The surface this antibody Fv covers on the divalent-cation tolerance protein CutA, from the Patescibacteria group, takes in parts of two helices, an acidic, valine-rich loop and a strand bearing a tryptophan. Every structure and outcome here is a computed prediction, and none comes from an assay.

Target: MAKSGYLRVLISAENSAQANTILDALLGKKLVAGGMITKGPAKVWWKGEIVEMEYYNISVLTKEMHRKAVIAQVKQVSVEEVPMIALFPLEGNKELLDWIDVSIR

Starting design: VH: EVQLQQSGAELVKPGASVKLSCTASGFTSDLYVAHWVKQRPEQGLEWIGRIIPIDGDIRYDPKFQGKATITADTSSNSAYLQVSSLTSEDTAVYYCARTDFLHKAMEYWGQGTSVTVSS VL: DIQMTQTTSSLSASLGDRVTISCRASQDILKLLNWYQQKPDGTVKLLIYYASNLHSGVPSRFSGSGSGTDYSLTISNLEQEDVATYFCQQFLGDLRTFGGGTKLEIK

Backbone model:
């Protein structure tokens, strides 16, 4: 991208303790400006079957320049071998983007 | 259920190499991690490294870098450990173990392969 | 480089006893720790993952606890089949490190 972009990152977590551990690790390294943990029912394909589960999702806000560092940190502290990490380009009001810029490295 | 069957015991000379195998059977997918673990006589467990066969990603404990080579063959559902430049320190039982993509816990273990290095 | 220490290498106890096995990490490992059992015949099994979660099929007399650098495995109501060596193992980051093991015998 020609200009530094912003990202919303969705991260899977097995349970509340894991979700908080992952979010705290990202915040502690100032890789993300903030995050929201949500919990809800999920259905996924797993080993040829549709499996129903309770799923934790961590939504964090960061900059494109931290993409690799966020992924690496999640992989280091997650209990899952391959945690789901989805990255979305973020647009927002100027105040939101300013907050991200001043909050992280 | 996943079962891990390891190759048979090895008697080898110092300076040689040995290649051990671990083959899974039962309902499995290509989404797993294969680990190798060493246990010297009357000693504890030492992690050697692991491979993610579907993408070929490998990590070794620094202690085994250059000493061990881990490979995998998804078509035969097998993982391999080669130990080179054998010395008496390599006399051990070698275990394979597996995780699935859900957890970083070695849920399945092979029976172990005894390697004896003698002159 | 994370080191895992089980200071007690051998432990004797009686049937029915409550036994606690300790494991210490050289740094905070964020509860990223597993416990394994190795029977005298060499068979290895996962007991507990993520410090306190009992693996499927493991008797409820096994439990794990701890945080930070200090972790423990507890066996209540000790049975003859619990004669084994117990290993903790950290999984923070890309490396895995076992503790030295604690051999449990019944007197």
């Amino acid at each position: 991208m020609a200009k530094s972009g912003y990202l919303r990152v969705l991260i899977s977590a097995e349970n509340s303790a894991q979700a908080n551990t992952i979010l705290d690790a990202l915040l502690g390294k100032k890789l993300v400006a903030g995050g929201m943990i949500t919990k809800g029912p999920a259905k996924v394909w797993w080993k040829g079957e549709i499996v129903e589960m309770e799923y934790y999702n961590i939504s964090v806000l960061t900059k494109e320049m931290h993409r690799k560092a966020v992924i690496a940190q999640v992989k280091q502290v997650s209990v899952e071998e391959v945690p789901m990490i989805a990255l979305f380009p973020l647009e927002g009001n100027k105040e939101l983007l300013d907050w991200i810029d001043v909050s992280i490295r | 259920e996943v079962q891990l069957q390891q190759s048979g015991a090895e008697l080898v000379k110092p300076g040689a190499s040995v290649k051990l195998s671990c083959t899974a059977s039962g309902f499995t997918s290509d989404l797993y991690v294969a680990h190798w673990v060493k246990q010297r006589p009357e000693q504890g467990l030492e992690w050697i490294g692991r491979i993610i066969p579907i993408d070929g990603d490998i990590r070794y404990d620094p202690k085994f870098q250059g000493k061990a080579t881990i490979t995998a063959d998804t078509s035969s559902n097998s993982a391999y450990l080669q130990v080179s430049s054998l010395t008496s320190e390599d006399t051990a039982v070698y275990y394979c173990a597996r995780t699935d993509f859900l957890h970083k816990a070695m849920e399945y273990w092979g029976q172990g392969t005894s390697v004896t290095v003698s002159s | 480089d994370i080191q895992m220490t089980q200071t007690t290498s051998s432990l004797s106890a009686s049937l029915g006893d409550r036994v606690t096995i300790s494991c210490r990490a050289s740094q905070d490992i964020l509860k990223l720790l597993n416990w394994y059992q190795q029977k005298p015949d060499g068979t290895v099994k996962l007991l507990i993952y993520y410090a306190s979660n009992l693996h499927s099929g493991v008797p409820s007399r096994f439990s794990g606890s701890g945080s930070g650098t200090d972790y423990s495995l507890t066996i209540s109501n000790l049975e003859q089949e619990d004669v084994a060596t117990y290993f903790c193992q950290q999984f923070l980051g890309d490396l895995r490190t076992f503790g030295g093991g604690t051999k449990l015998e019944i007197k």

Numbering runs sequentially along each chain. Antibody residues are marked heavy-chain or light-chain, and all others belong to the target. The starting antibody is our first working design.

What happens with leucine in place of heavy-chain Val33, which lies against Glu81, and isoleucine in place of light-chain Leu32, which lies against Val77? Predicted binding is reduced. Both new residues keep those partners, but neighbouring contacts shift, and light-chain Tyr50 loses its hydrogen bond to Gln18. Shape may matter here as much as hydrophobicity.

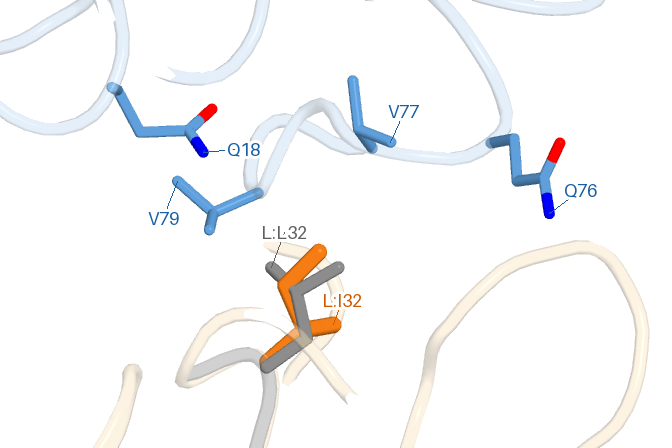
Isoleucine in place of light-chain Leu32 near Gln18, Val77 and Val79, with the old side chain gray, the new one orange and target residues blue. Here and below, any dashes link polar atoms that lie close in one sampled model; the description keeps to bonds found in a majority of the models.

Can CDR-H3 take glutamate in place of heavy-chain Asp100, which grazes Lys47 and Glu81, and glutamine in place of heavy-chain Leu102, which rests on Trp46? Predicted binding is essentially unchanged, and the swaps are left behind. The glutamate finds no lasting partner, while the glutamine trades the Trp46 contact for a backbone hydrogen bond with Glu81, perhaps an even exchange.

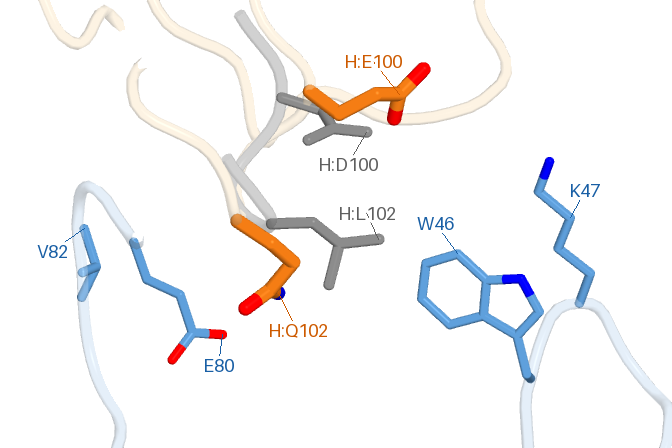
Glutamate in place of heavy-chain Asp100 and glutamine in place of heavy-chain Leu102, with Trp46, Lys47, Glu80 and Val82.

What about arginine in place of that same heavy-chain Leu102 beside Trp46, with threonine in place of light-chain Ser52, which is clear of the target? Predicted affinity increases, and both swaps enter the working design. The threonine stays clear, and the arginine only brushes Trp46, Met53 and the acidic residues nearby. Heavy-chain Arg50 and light-chain Arg96, however, now form salt bridges with Glu81, which loses its hydrogen bond to heavy-chain Thr99. Better charge pairing plausibly explains the gain.

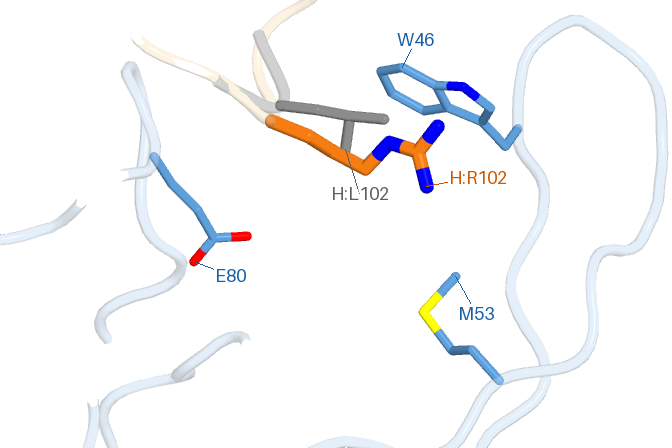
Arginine in place of heavy-chain Leu102, with Trp46, Met53 and Glu80.

Neither heavy-chain Asp55 nor heavy-chain Ala105 keeps in touch with the target, so does phenylalanine in place of the first and serine in place of the second matter? The modelled interface improves, and both are carried forward. The ring settles against Val82, and heavy-chain Lys104 adds a hydrogen bond to the Gln76 backbone. Covering a valine while removing negative charge near an acidic loop probably helps, though the serine, still out of contact, may contribute indirectly.

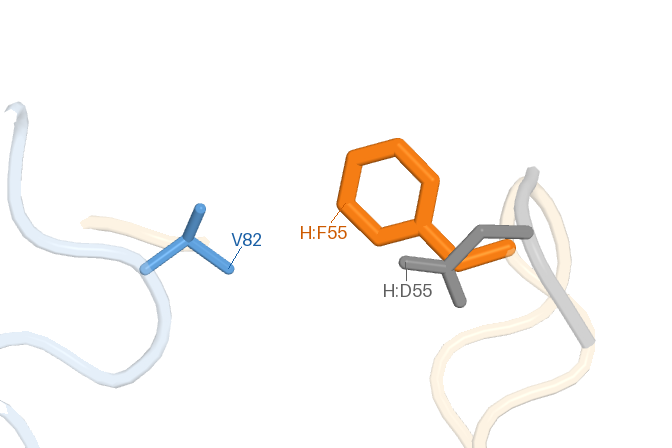
Phenylalanine in place of heavy-chain Asp55, with Val82.

By now heavy-chain Asp100 leans on Trp46 and forms a salt bridge with Lys47, which heavy-chain Ser29 just reaches. How does the design fare with glycine in place of the aspartate and threonine in place of the serine? It is a poorer predicted binder. Glycine merely skims Glu81, and threonine is out of contact. The missing salt bridge is a likely cost, as is a looser loop.

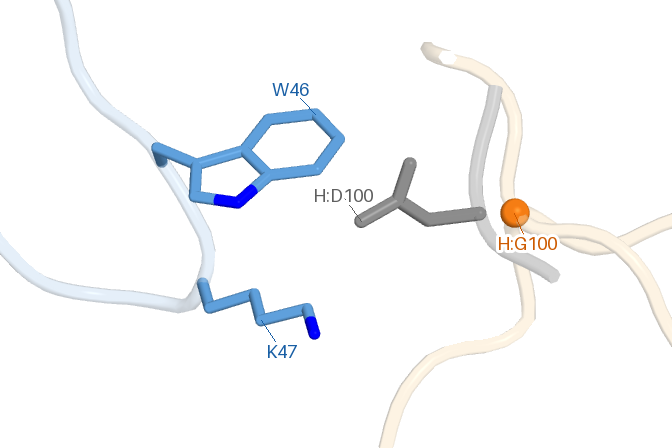
Glycine in place of heavy-chain Asp100, with Trp46 and Lys47.

Would histidine in place of heavy-chain Asp100 serve at Trp46 and Lys47, alongside asparagine in place of heavy-chain Arg50, a salt-bridge partner of Glu81? This round brings a predicted loss. Histidine touches both Trp46 and Lys47, and asparagine hardly reaches Glu81. Neither forms a salt bridge, which suggests that contact alone cannot replace complementary charge.

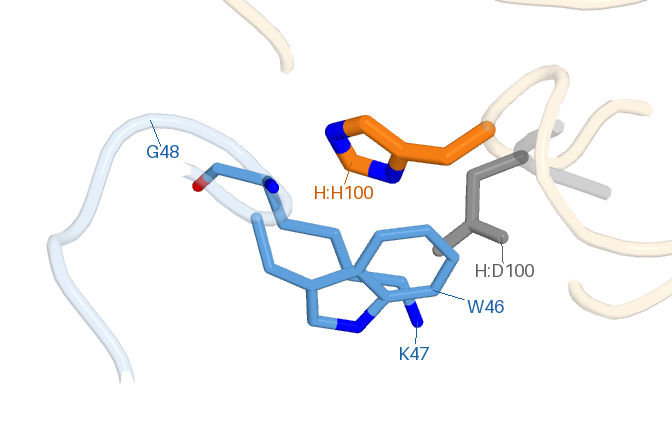
Histidine in place of heavy-chain Asp100, with Trp46, Lys47 and Gly48.

Heavy-chain Lys104 lies along Val79, Glu80 and Glu81, pairs its backbone with Val79, and hydrogen-bonds to the backbones of Lys75, Gln76 and Ser78. What follows from threonine in place of it, with histidine in place of light-chain Leu92, which rests on Gln76? Predicted affinity decreases sharply. Threonine still bonds to Val79 but no longer to Lys75, Gln76 or Ser78, and histidine makes only glancing contact. The lysine probably caps the helix end, where exposed carbonyls welcome a positive charge that threonine cannot supply.

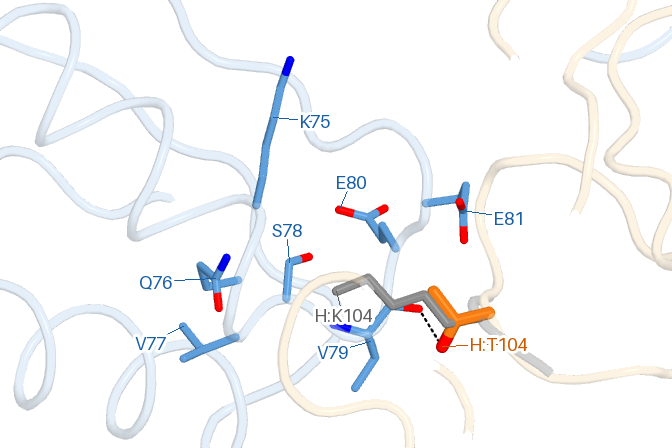
Threonine in place of heavy-chain Lys104, with the stretch from Lys75 to Glu81.

Could tyrosine in place of heavy-chain Lys104 work along that stretch, with isoleucine in place of heavy-chain Phe101, which touches Val82 and makes backbone hydrogen bonds with Glu81 and Val82? The predicted loss is large. The variant cannot be placed reliably on the target, so its contacts are unknown. Losing the lysine is a reasonable suspect, given the previous round, but the isoleucine may share the blame.

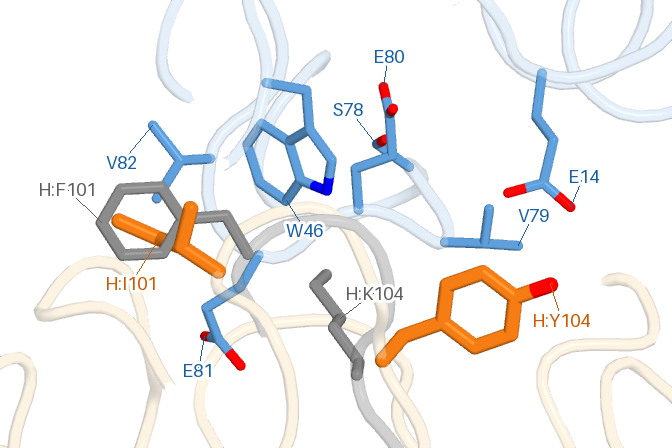
Tyrosine in place of heavy-chain Lys104 and isoleucine in place of heavy-chain Phe101, overlaid on the earlier design's pose, with Trp46 and Ser78 to Val82.

Light-chain Tyr50 hydrogen-bonds to Gln18 and lies against both it and Val79, while heavy-chain Ile52 skirts Glu81 and Val82. What comes of leucine in place of the tyrosine and arginine in place of the isoleucine? The modelled interface deteriorates badly. Leucine keeps Val79 but loses Gln18. The new arginine forms a salt bridge with Glu81 while heavy-chain Arg50 loses its own, so the extra charge seems only to displace an existing partner.

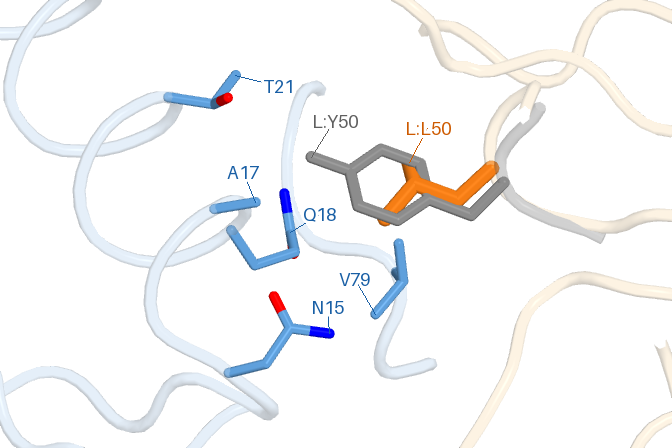
Leucine in place of light-chain Tyr50, with Gln18, Thr21 and Val79.

Where do we land with asparagine in place of heavy-chain Leu31, which touches Trp46, and lysine in place of light-chain Arg96, which pairs with Glu81? Predicted binding is reduced. Neither newcomer holds on to the target, and heavy-chain Arg50 also parts from Glu81. Asparagine is probably a poor cover for the tryptophan, and lysine may lack the reach needed here despite its charge.

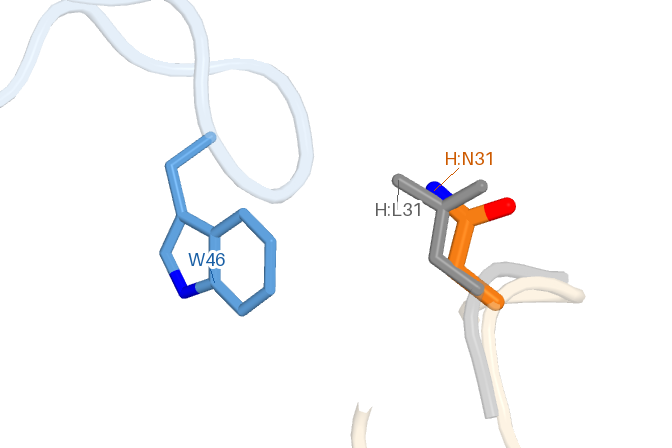
Asparagine in place of heavy-chain Leu31, with Trp46.

How about glutamine in place of light-chain Tyr50, over Gln18 and Val79, and asparagine in place of light-chain Arg96, opposite Glu81? The variant is a far poorer predicted binder. Glutamine keeps Val79 and hydrogen-bonds to Glu14 but gives up Gln18, and asparagine touches nothing consistently. The new bond apparently cannot repay the loss of both a ring and a salt bridge.

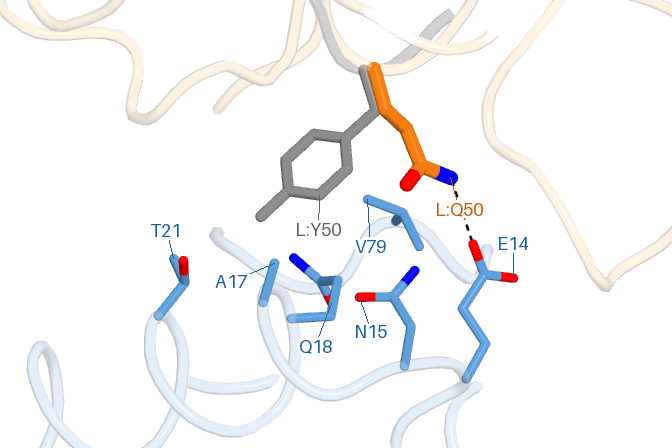
Glutamine in place of light-chain Tyr50, with Glu14, Gln18 and Val79.

And if glutamine in place of light-chain Tyr50 comes with tyrosine in place of light-chain Gly93, whose backbone bonds to that of Gln76? Predicted affinity decreases, though less steeply. The new tyrosine keeps the backbone bond and leans on Gln76, but light-chain Asp94 ends up near the like-charged Glu81. Gln18 is lost again, as with every replacement of light-chain Tyr50, suggesting that its ring and hydroxyl suit this spot.

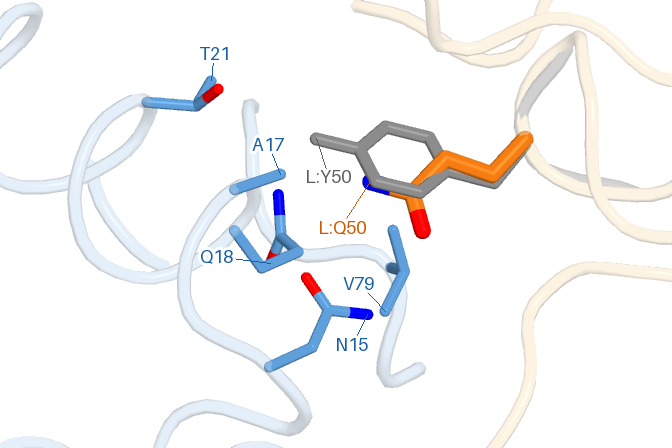
Glutamine in place of light-chain Tyr50, with Asn15, Gln18 and Val79.

What is the effect of tryptophan in place of heavy-chain Ser29, at the fringe of Lys47, and isoleucine in place of light-chain Tyr49, a framework residue hydrogen-bonded to Glu14? There is a large predicted loss. Neither new side chain engages the target. Heavy-chain Arg50 lets go of Glu81 and heavy-chain Phe55 of Val82, hinting at a wider shift in the fit.

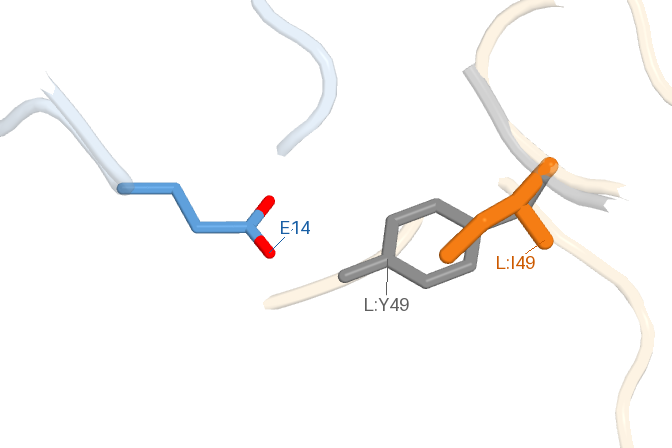
Isoleucine in place of light-chain Tyr49, with Glu14.

What if isoleucine in place of light-chain Tyr49 comes instead with threonine in place of heavy-chain Phe101, the neighbour of Glu81 and Val82? Predicted binding is about the same, and the working design stands. The isoleucine again forfeits Glu14, but threonine preserves the backbone bonds and the Val82 contact, so the ring appears dispensable. This also points to the bulky tryptophan as the previous round's problem, though it was never tried alone.

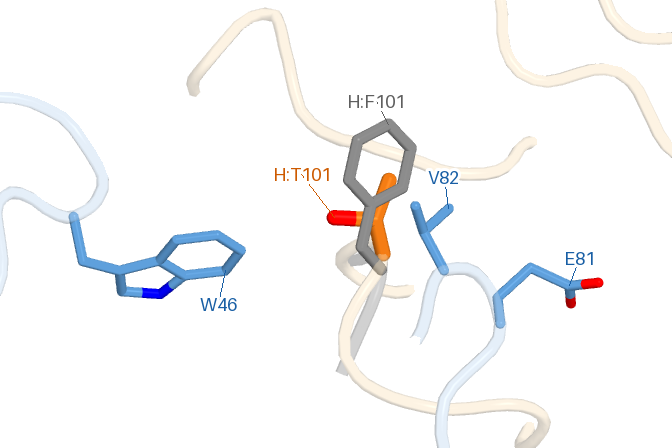
Threonine in place of heavy-chain Phe101, with Trp46, Glu81 and Val82.

How does lysine in place of heavy-chain Arg50, paired with Glu81, do alongside glycine in place of heavy-chain Thr99, now out of contact? Predicted binding is improved, and both swaps are kept. Lysine retains the salt bridge, glycine touches nothing, and heavy-chain Phe101 comes to rest on Trp46. Smaller side chains may let CDR-H3 settle better, but the contacts do not show which swap matters.

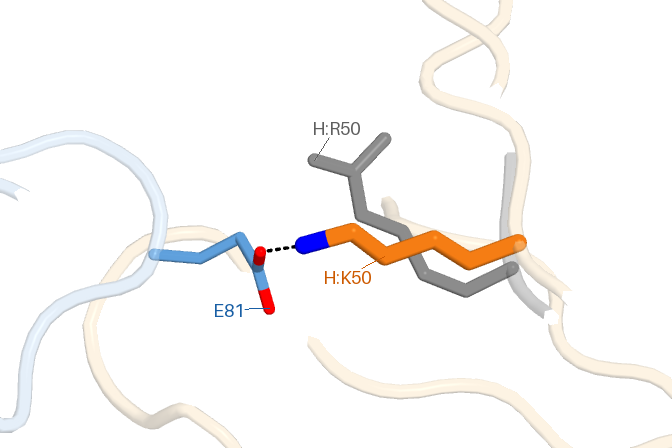
Lysine in place of heavy-chain Arg50, with Glu81.

That design is the best overall, a far better predicted binder than the start, with a confidently modelled interface. It carries heavy-chain Lys50, Phe55, Gly99, Arg102 and Ser105, and light-chain Thr52.

Final design: VH: EVQLQQSGAELVKPGASVKLSCTASGFTSDLYVAHWVKQRPEQGLEWIGKIIPIFGDIRYDPKFQGKATITADTSSNSAYLQVSSLTSEDTAVYYCARGDFRHKSMEYWGQGTSVTVSS VL: DIQMTQTTSSLSASLGDRVTISCRASQDILKLLNWYQQKPDGTVKLLIYYATNLHSGVPSRFSGSGSGTDYSLTISNLEQEDVATYFCQQFLGDLRTFGGGTKLEIK

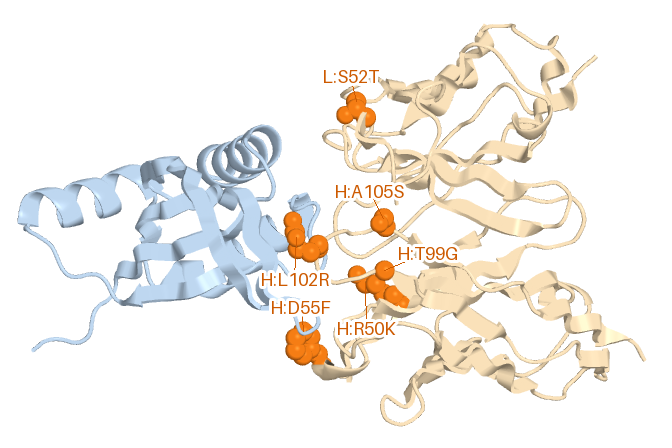
The final complex, with the target pale blue, the binder pale orange and side chains that differ from the start as orange spheres.

So what does this target want? The predictions favor heavy-chain Lys104 at the helix end, positive partners for Glu81 in heavy-chain Lys50 and light-chain Arg96, and a negative partner for Lys47 in heavy-chain Asp100. They favor light-chain Tyr50 across Gln18 and Val79, and nonpolar cover from heavy-chain Leu31 on Trp46, heavy-chain Phe55 on Val82 and the light-chain leucines around Val77. Heavy-chain Arg102 offers a long side chain to Trp46 and Met53, while heavy-chain position 101 seems to matter mainly through its backbone.

Since swaps came in pairs, each preference is an inference. The predictions argue against neutralizing the salt-bridge partners, replacing heavy-chain Lys104 or light-chain Tyr50, crowding Glu81 with an arginine at heavy-chain position 52, and adding bulk at heavy-chain position 29.